Student: The target is a bacterial SufE family protein, with the sequence MTIAEKKQALLAQLSAIKNSQERFAHLISLARQQPPLEPEFKTDAYRVEGCLAKLWFVATFRDGRCYFRTDSDSAIVKSVAALLADFYSGQTPKEILTTDPSFLETVGISQHLTQNRRNSLGKVWEKIRAFAGAHADPEHAGT

The starting minibinder is MTTEEKVALLLAPHFEPMRKFRAIKRRRLARVSSKADYAALNAELNGMLDEMAEDFDRDLNRFFEREERRQQ

In silico complex, binder last:
């Protein structure tokens, strides 16, 4: 599935839920279907800095595609980080670098987040973008 | 009742006070003319929202911990 198709599918799914609180509950429920990070990844080496909540970020690159996993001690941060990680997983660096998460504003996710929770989301996007950028040049992706 | 429906019920009592507080914050900030006073008030009110969000996170974490134990 291309990132454009994933984006359209996610927007259609969320837009079908008219009540914004129910929409956010749906996101939390979706995030719960993701496996938690194994304890060996819940260390300072994988910790995202600049966040009040404990937030861990793991990225791998295989077969020309990026894969992301996150976890947090905040159920809210865990849910929105998982949304980003799942959305961008299985995509090429080029697709990731051309599609930022601003489209989530259209479905009102940010209106239920405090400034600190929005900051955590921004830090996850920074990590995703940086990882994709590091793998965007095929001649240098293996070095 | 589904887990999603239970989560929605848990969310409702947290979202309404936070929504009302954001409206109050907006009105208070609109009345401040000094940039220094604005920054100080904004930081104070954001701190109060953060405390409300921590309470919400705590309740949600407890809910999922109970759900996991019930399934064992």
């Amino acid at each position: 599935m291309t990132i454009a198709e994933k984006k359209q599918a996610l927007l259609a799914q969320l837009s079908a839920i008219k009540n914004s609180q129910e929409r956010f509950a749906h996101l939390i429920s979706l995030a719960r279907q993701q496996p938690p990070l194994e304890p060996e990844f819940k260390t300072d080496a994988y910790r995202v800095e600049g966040c009040l909540a404990k937030l861990w970020f793991v990225a791998t690159f295989r077969d020309g595609r990026c894969y992301f996993r996150t976890d947090s001690d905040s159920a809210i941060v865990k849910s929105v980080a998982a949304l980003l990680a799942d959305f961008y997983s299985g995509q090429t660096p080029k697709e990731i670098l051309t599609t930022d998460p601003s489209f989530l504003e259209t479905v009102g996710i940010s209106q239920h987040l405090t400034q600190n929770r929005r900051n955590s989301l921004g830090k996850v996007w920074e990590k995703i973008r940086a990882f994709a950028g590091a793998h965007a040049d095929p001649e240098h992706a293996g070095t | 009742m589904t887990t999603e429906e239970k989560v929605a019920l848990l969310l409702a009592p947290h979202f309404e006070p936070m929504r009302k507080f954001r409206a109050i914050k907006r009105r208070r900030l609109a009345r401040v003319s000094s940039k220094a006073d604005y920054a100080a008030l904004n930081a104070e009110l954001n701190g109060m929202l953060d405390e409300m969000a921590e309470d919400f996170d705590r309740d949600l974490n407890r809910f999922f911990e109970r759900e996991e134990r019930r399934q064992q």

All structures and outcomes here are computed predictions rather than measurements, and real binding may differ.

Does E68D weaken or strengthen the binder's grip?

Tutor: Neither, the predicted grip is essentially unchanged. E68, on the binder's second helix, forms a salt bridge with target R32. The shorter aspartate still makes it, so either acid seems to serve. E68 stays.

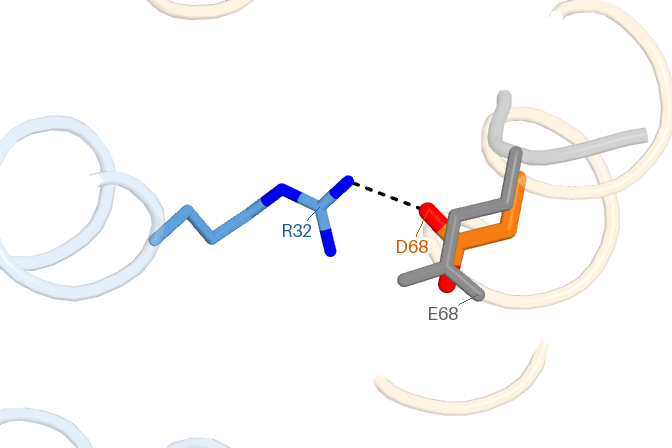
E68D beside target R32, with the old side chain gray, the new one orange and target residues blue. Throughout, dashed lines are the polar contacts of just the one model drawn; the text counts only contacts that most of the models share.

Student: Would the E54Q variant bind less well than the best design so far?

Tutor: No, it is predicted to bind about as well. E54, also on the second helix, only grazes target R117, and glutamine finds no lasting partner. The charge apparently contributes little here, and E54 stays.

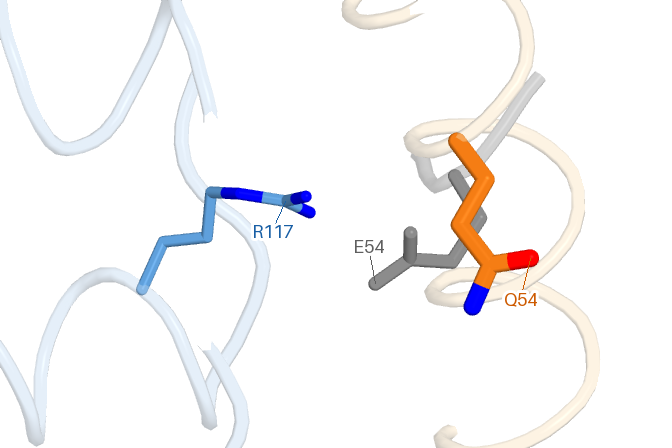
E54Q with target R117.

Student: How would you describe the impact of F56A?

Tutor: Positive, by the prediction, so it is carried forward. The second-helix F56 rests against target I76, which alanine hardly reaches. Binder L60 now meets I76, and the backbone of binder A53 gains a hydrogen bond to target R117, though binder D50 loses one to target N116. The gain may come from this resettling.

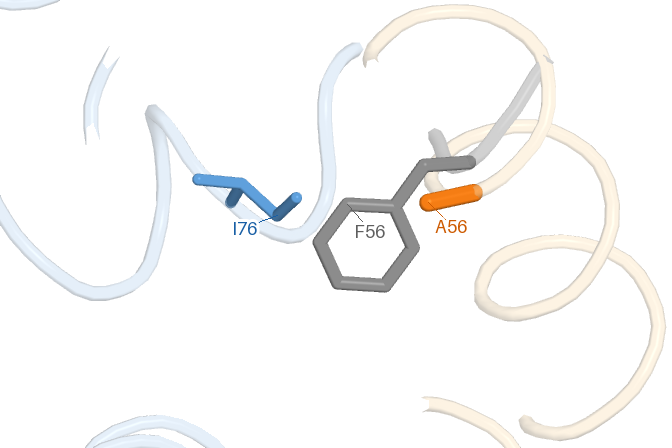
F56A with target I76.

Student: Does V7H weaken or strengthen the grip?

Tutor: It weakens the predicted grip greatly and is dropped. V7, on the first helix, lies against target A25 and I28. Histidine keeps those contacts and adds a hydrogen bond to target S29, but binder F64 leaves I28 and the E68 salt bridge breaks. A bulky polar ring probably crowds this nonpolar patch.

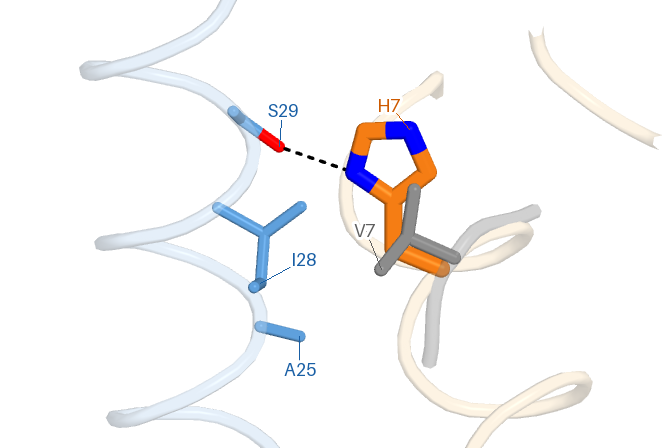
V7H among target A25, I28 and S29.

Student: Would F64R bind less well?

Tutor: Yes, far less well in the model, so F64 stays. Its ring, on the second helix, covers target I28 and R32. Arginine gives up I28 and brings positive charge near target R32 and K78, while binder E68 loses its salt bridge. Repulsion and lost nonpolar contact likely both matter.

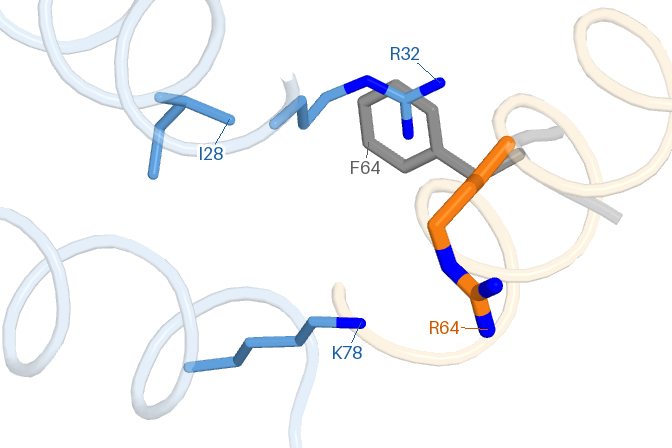
F64R with target I28, R32 and K78.

Student: What is the impact of N61H?

Tutor: Positive, as predicted, and it joins F56A in the best design so far. Asparagine and histidine at this second-helix position both hydrogen bond to the backbone of target D73, so that bond doesn't explain the gain. Elsewhere, binder A8 meets target E22 and binder D50 meets target L52, while binder V7 leaves target I28. A small shift in fit may be responsible.

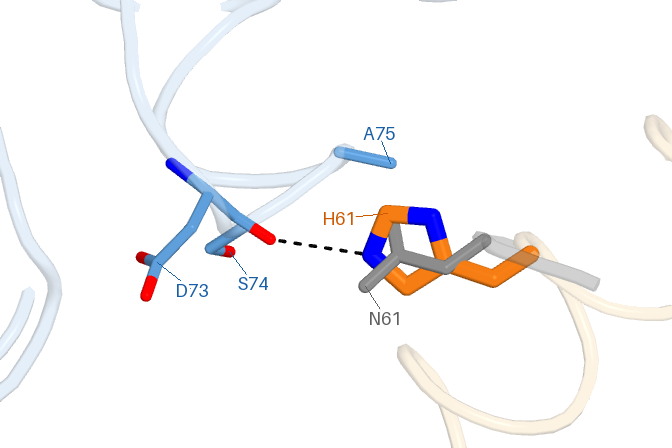
N61H beside target D73, S74 and A75.

Student: Does R22L weaken or strengthen the grip?

Tutor: It weakens the modelled grip, so R22 stays. This first-helix arginine sits near the like charge of target R118, but in the starting design it also hydrogen bonds to the backbone of target Q111. Leucine merely brushes Q111 and has no side-chain donor. Polar reach may be worth more than relief from repulsion.

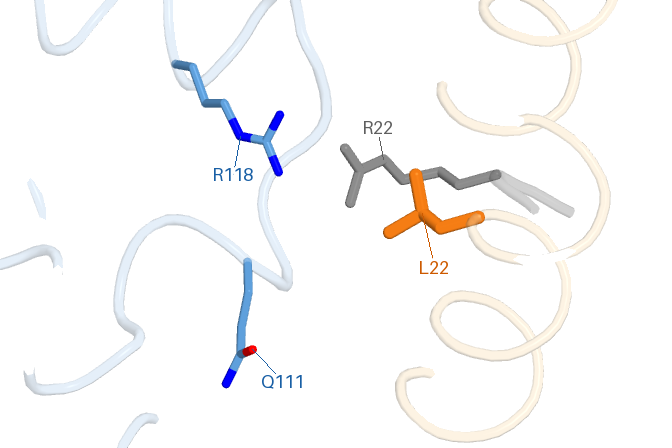
R22L with target Q111 and R118.

Student: Would P17S/A56F bind less well than the best design so far?

Tutor: No, it is expected to bind better, and both edits are kept. Binder A56 only grazes target I76, and neither the restored phenylalanine nor either residue at 17 holds a steady target contact. Binder L11, however, gains target Q21, F24 and A25. Removing proline might regularize the first helix, but neither edit can take the credit alone. Evidently alanine at 56 is not essential.

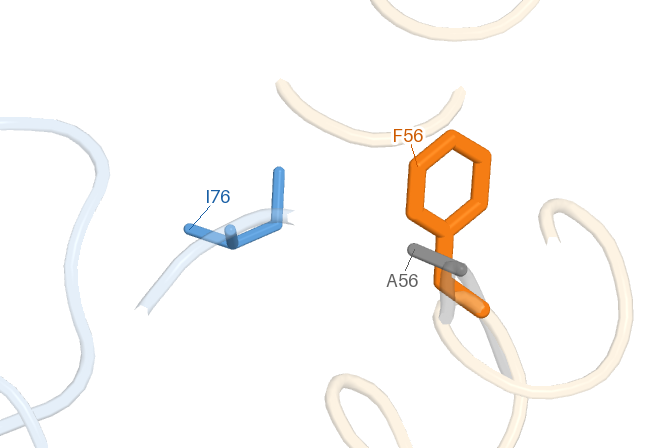
A56F with target I76.

Student: How would you describe the impact of L60V?

Tutor: Negative, the model suggests, so L60 stays. From the second helix, leucine lightly touches target I28, A75 and I76, whereas valine settles against A75 alone. Leucine's longer reach may fill this nonpolar gap better, and beta-branched valine is generally less suited to helices.

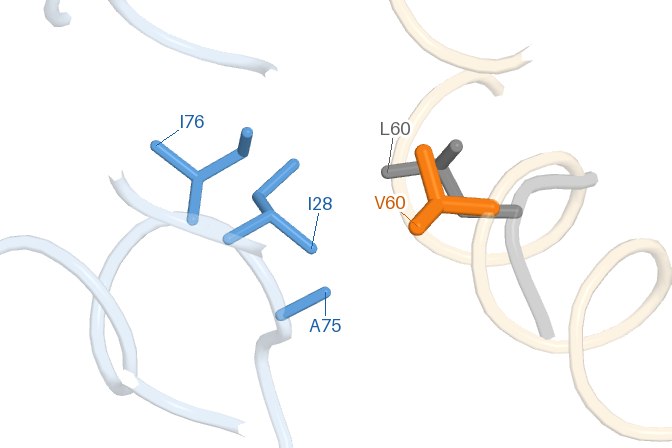
L60V among target I28, A75 and I76.

Student: Does A53W/D57E weaken or strengthen the grip?

Tutor: The pair weakens the predicted grip and is dropped. On the second helix, A53 bonds through its backbone to target R117, while D57 hydrogen bonds to target S74 and forms a salt bridge with R117. Tryptophan spreads over target I76, L113, T114 and R117. Glutamate keeps S74 and bonds to the backbone of target A75 and I76. Both original links to R117 disappear, which may outweigh the additions, though either edit could be responsible.

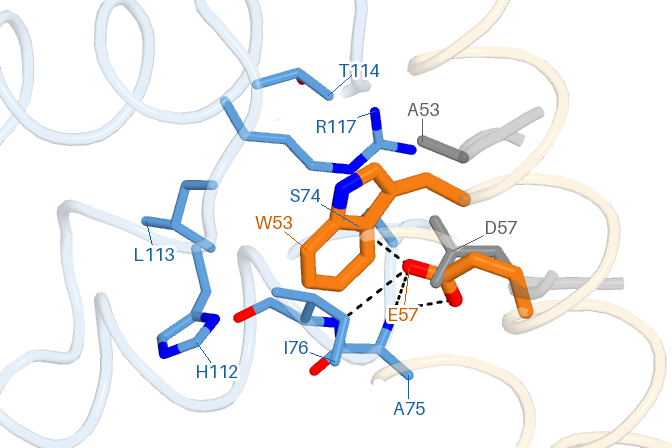
A53W/D57E with target S74, A75, I76, L113, T114 and R117.

Student: Would D50L bind less well?

Tutor: Yes, less well by the prediction, so D50 stays. Both side chains at this second-helix position lie against target L52, so the contacts don't explain the loss. Aspartate may better suit the polar neighbors, such as target N116, its partner in the starting design.

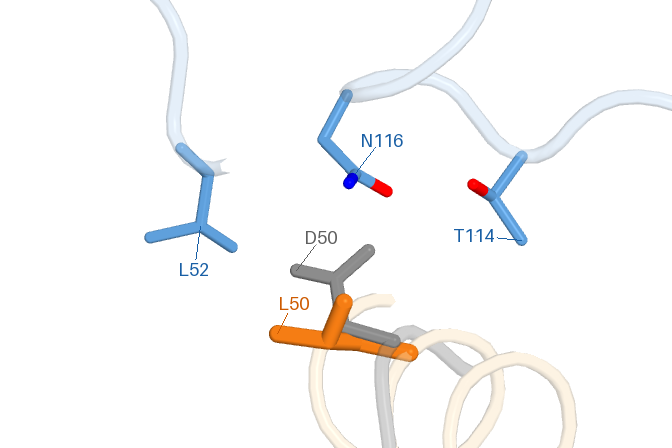
D50L near target L52, T114 and N116.

Student: What is the impact of L11M?

Tutor: Strongly negative in the model, so L11 stays. Methionine touches the same target residues as leucine: Q21, F24 and A25. But on the same helix, binder A8 and A12 lose target Q21, and A8 also loses target E22. Leucine's branched shape probably seats the first helix more snugly.

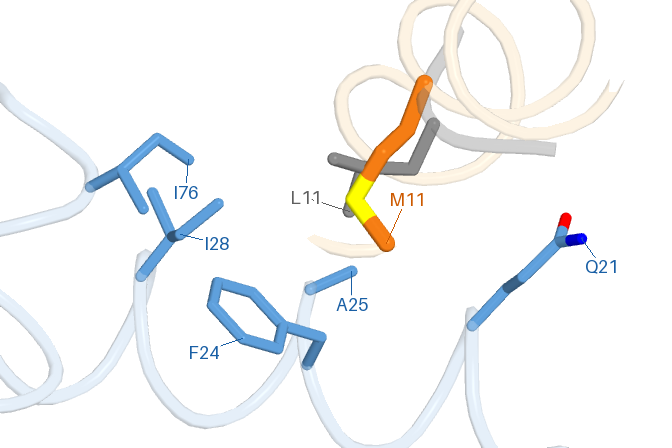
L11M with target Q21, F24, A25, I28 and I76.

Student: Does D57A/L60K weaken or strengthen the grip?

Tutor: It weakens the predicted grip severely and is dropped. The model cannot place this variant reliably, so its contacts are unknown. Alanine cannot make binder D57's bonds to target S74 and R117, and lysine would put a charge where leucine approaches target I28, A75 and I76. Either could be costly.

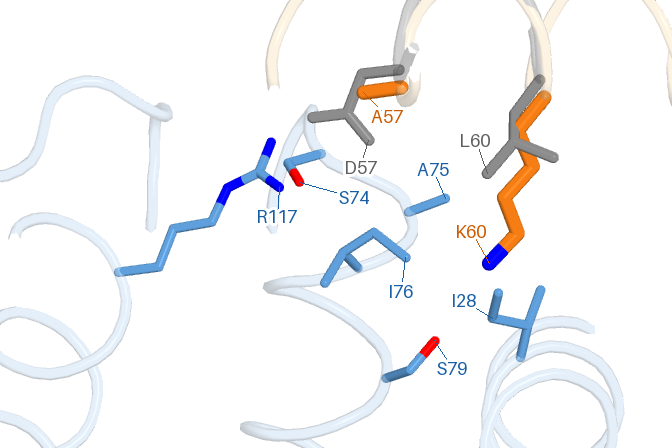
D57A/L60K laid onto the earlier design's pose, near target I28, S74, A75, I76 and R117.

Student: Would A8G/L49N bind less well?

Tutor: No, about as well in the prediction, and neither edit is kept. On the first helix, glycine loosens alanine's contact with target Q21 and E22. On the second, asparagine rests against target T114, which leucine only skims. Both edits may be mild, or their effects may cancel.

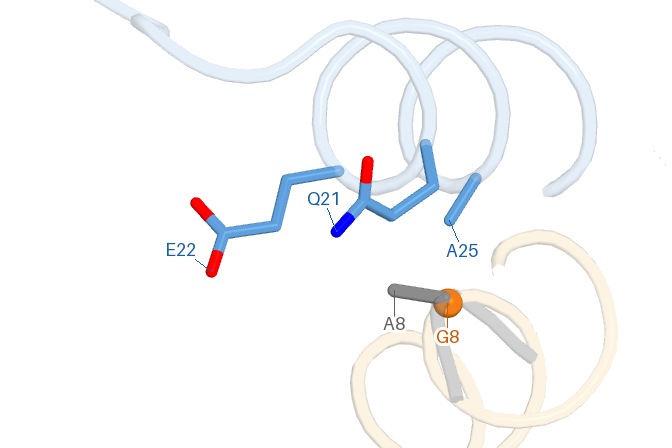
A8G beside target Q21, E22 and A25.

Student: How would you describe the impact of D57A/F64Y?

Tutor: Strongly negative, as modelled, so the pair is dropped. Alanine loses aspartate's bonds to target S74 and R117, and binder E54 pairing with R117 does not rescue the design. Tyrosine keeps target R32 but loses target I28. Both variants containing D57A fare badly, which suggests the acid matters, although D57A never appears alone.

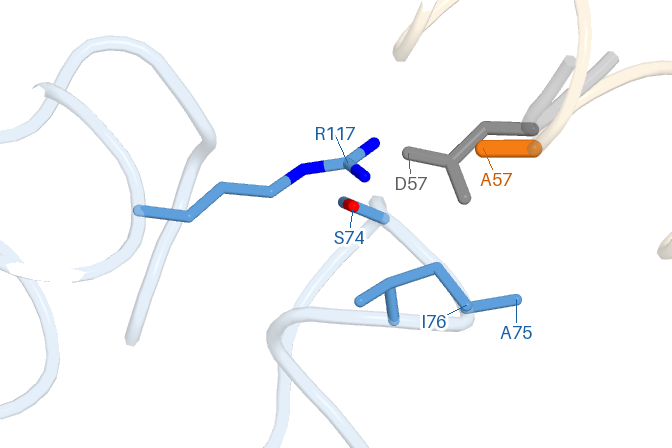
D57A with target S74, A75, I76 and R117.

Student: Does V7T/A8Y weaken or strengthen the grip?

Tutor: It weakens the predicted grip greatly and is dropped. Threonine keeps valine's contact with target A25 and adds target I28, while tyrosine, like alanine, meets target Q21 and E22. Binder L11 and A12 both lose Q21. The large ring may prop the helix away, or threonine's hydroxyl may suit the nonpolar patch poorly.

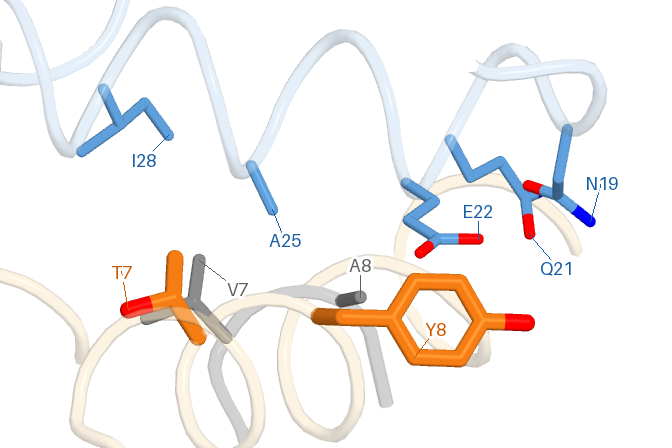
V7T/A8Y with target Q21, E22, A25 and I28.

Student: Which design comes out best overall?

Tutor: The one from the P17S/A56F step, predicted to bind far better than the start, with a confidently modelled interface. Since F56 is restored, its net edits are P17S/N61H. Its sequence is MTTEEKVALLLAPHFESMRKFRAIKRRRLARVSSKADYAALNAELNGMLDEMAEDFDRDLHRFFEREERRQQ

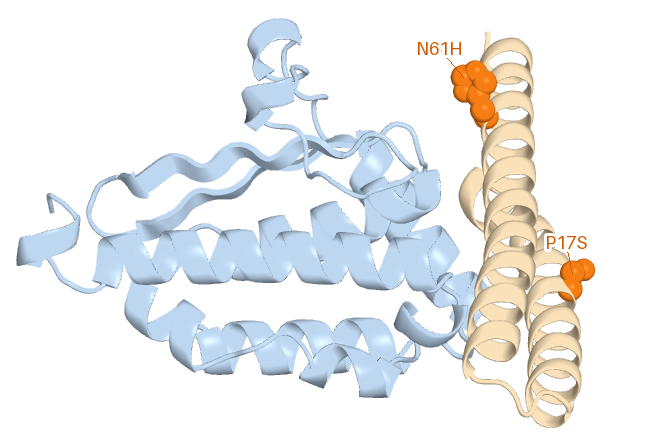
The final complex, with the target pale blue, the binder pale orange and side chains that differ from the start as orange spheres.

Student: What does this target want from a binder?

Tutor: The predictions favor a close, largely nonpolar fit along the target helix running from Q21 to R32. On the binder, that means valine at 7, leucine at 11, phenylalanine at 64 and probably a small residue at 8. Binder F15 also covers target Q21, F24 and H112, and binder E4 hydrogen bonds to target H26, though neither is varied.

Around that patch, they favor aspartate at binder position 57 for target S74 and R117, arginine at 22 for the backbone of target Q111 and L113, aspartate at 50, leucine at 60 and histidine at 61. Either acid at 68 pairs with target R32. Serine at 17 is supported only together with F56.

They disfavor bulky polar groups at binder position 7, methionine at 11, positive charge at 64 and, more tentatively, losing D57. Extra contacts alone are a poor guide, since several variants gain them yet are predicted to bind less well.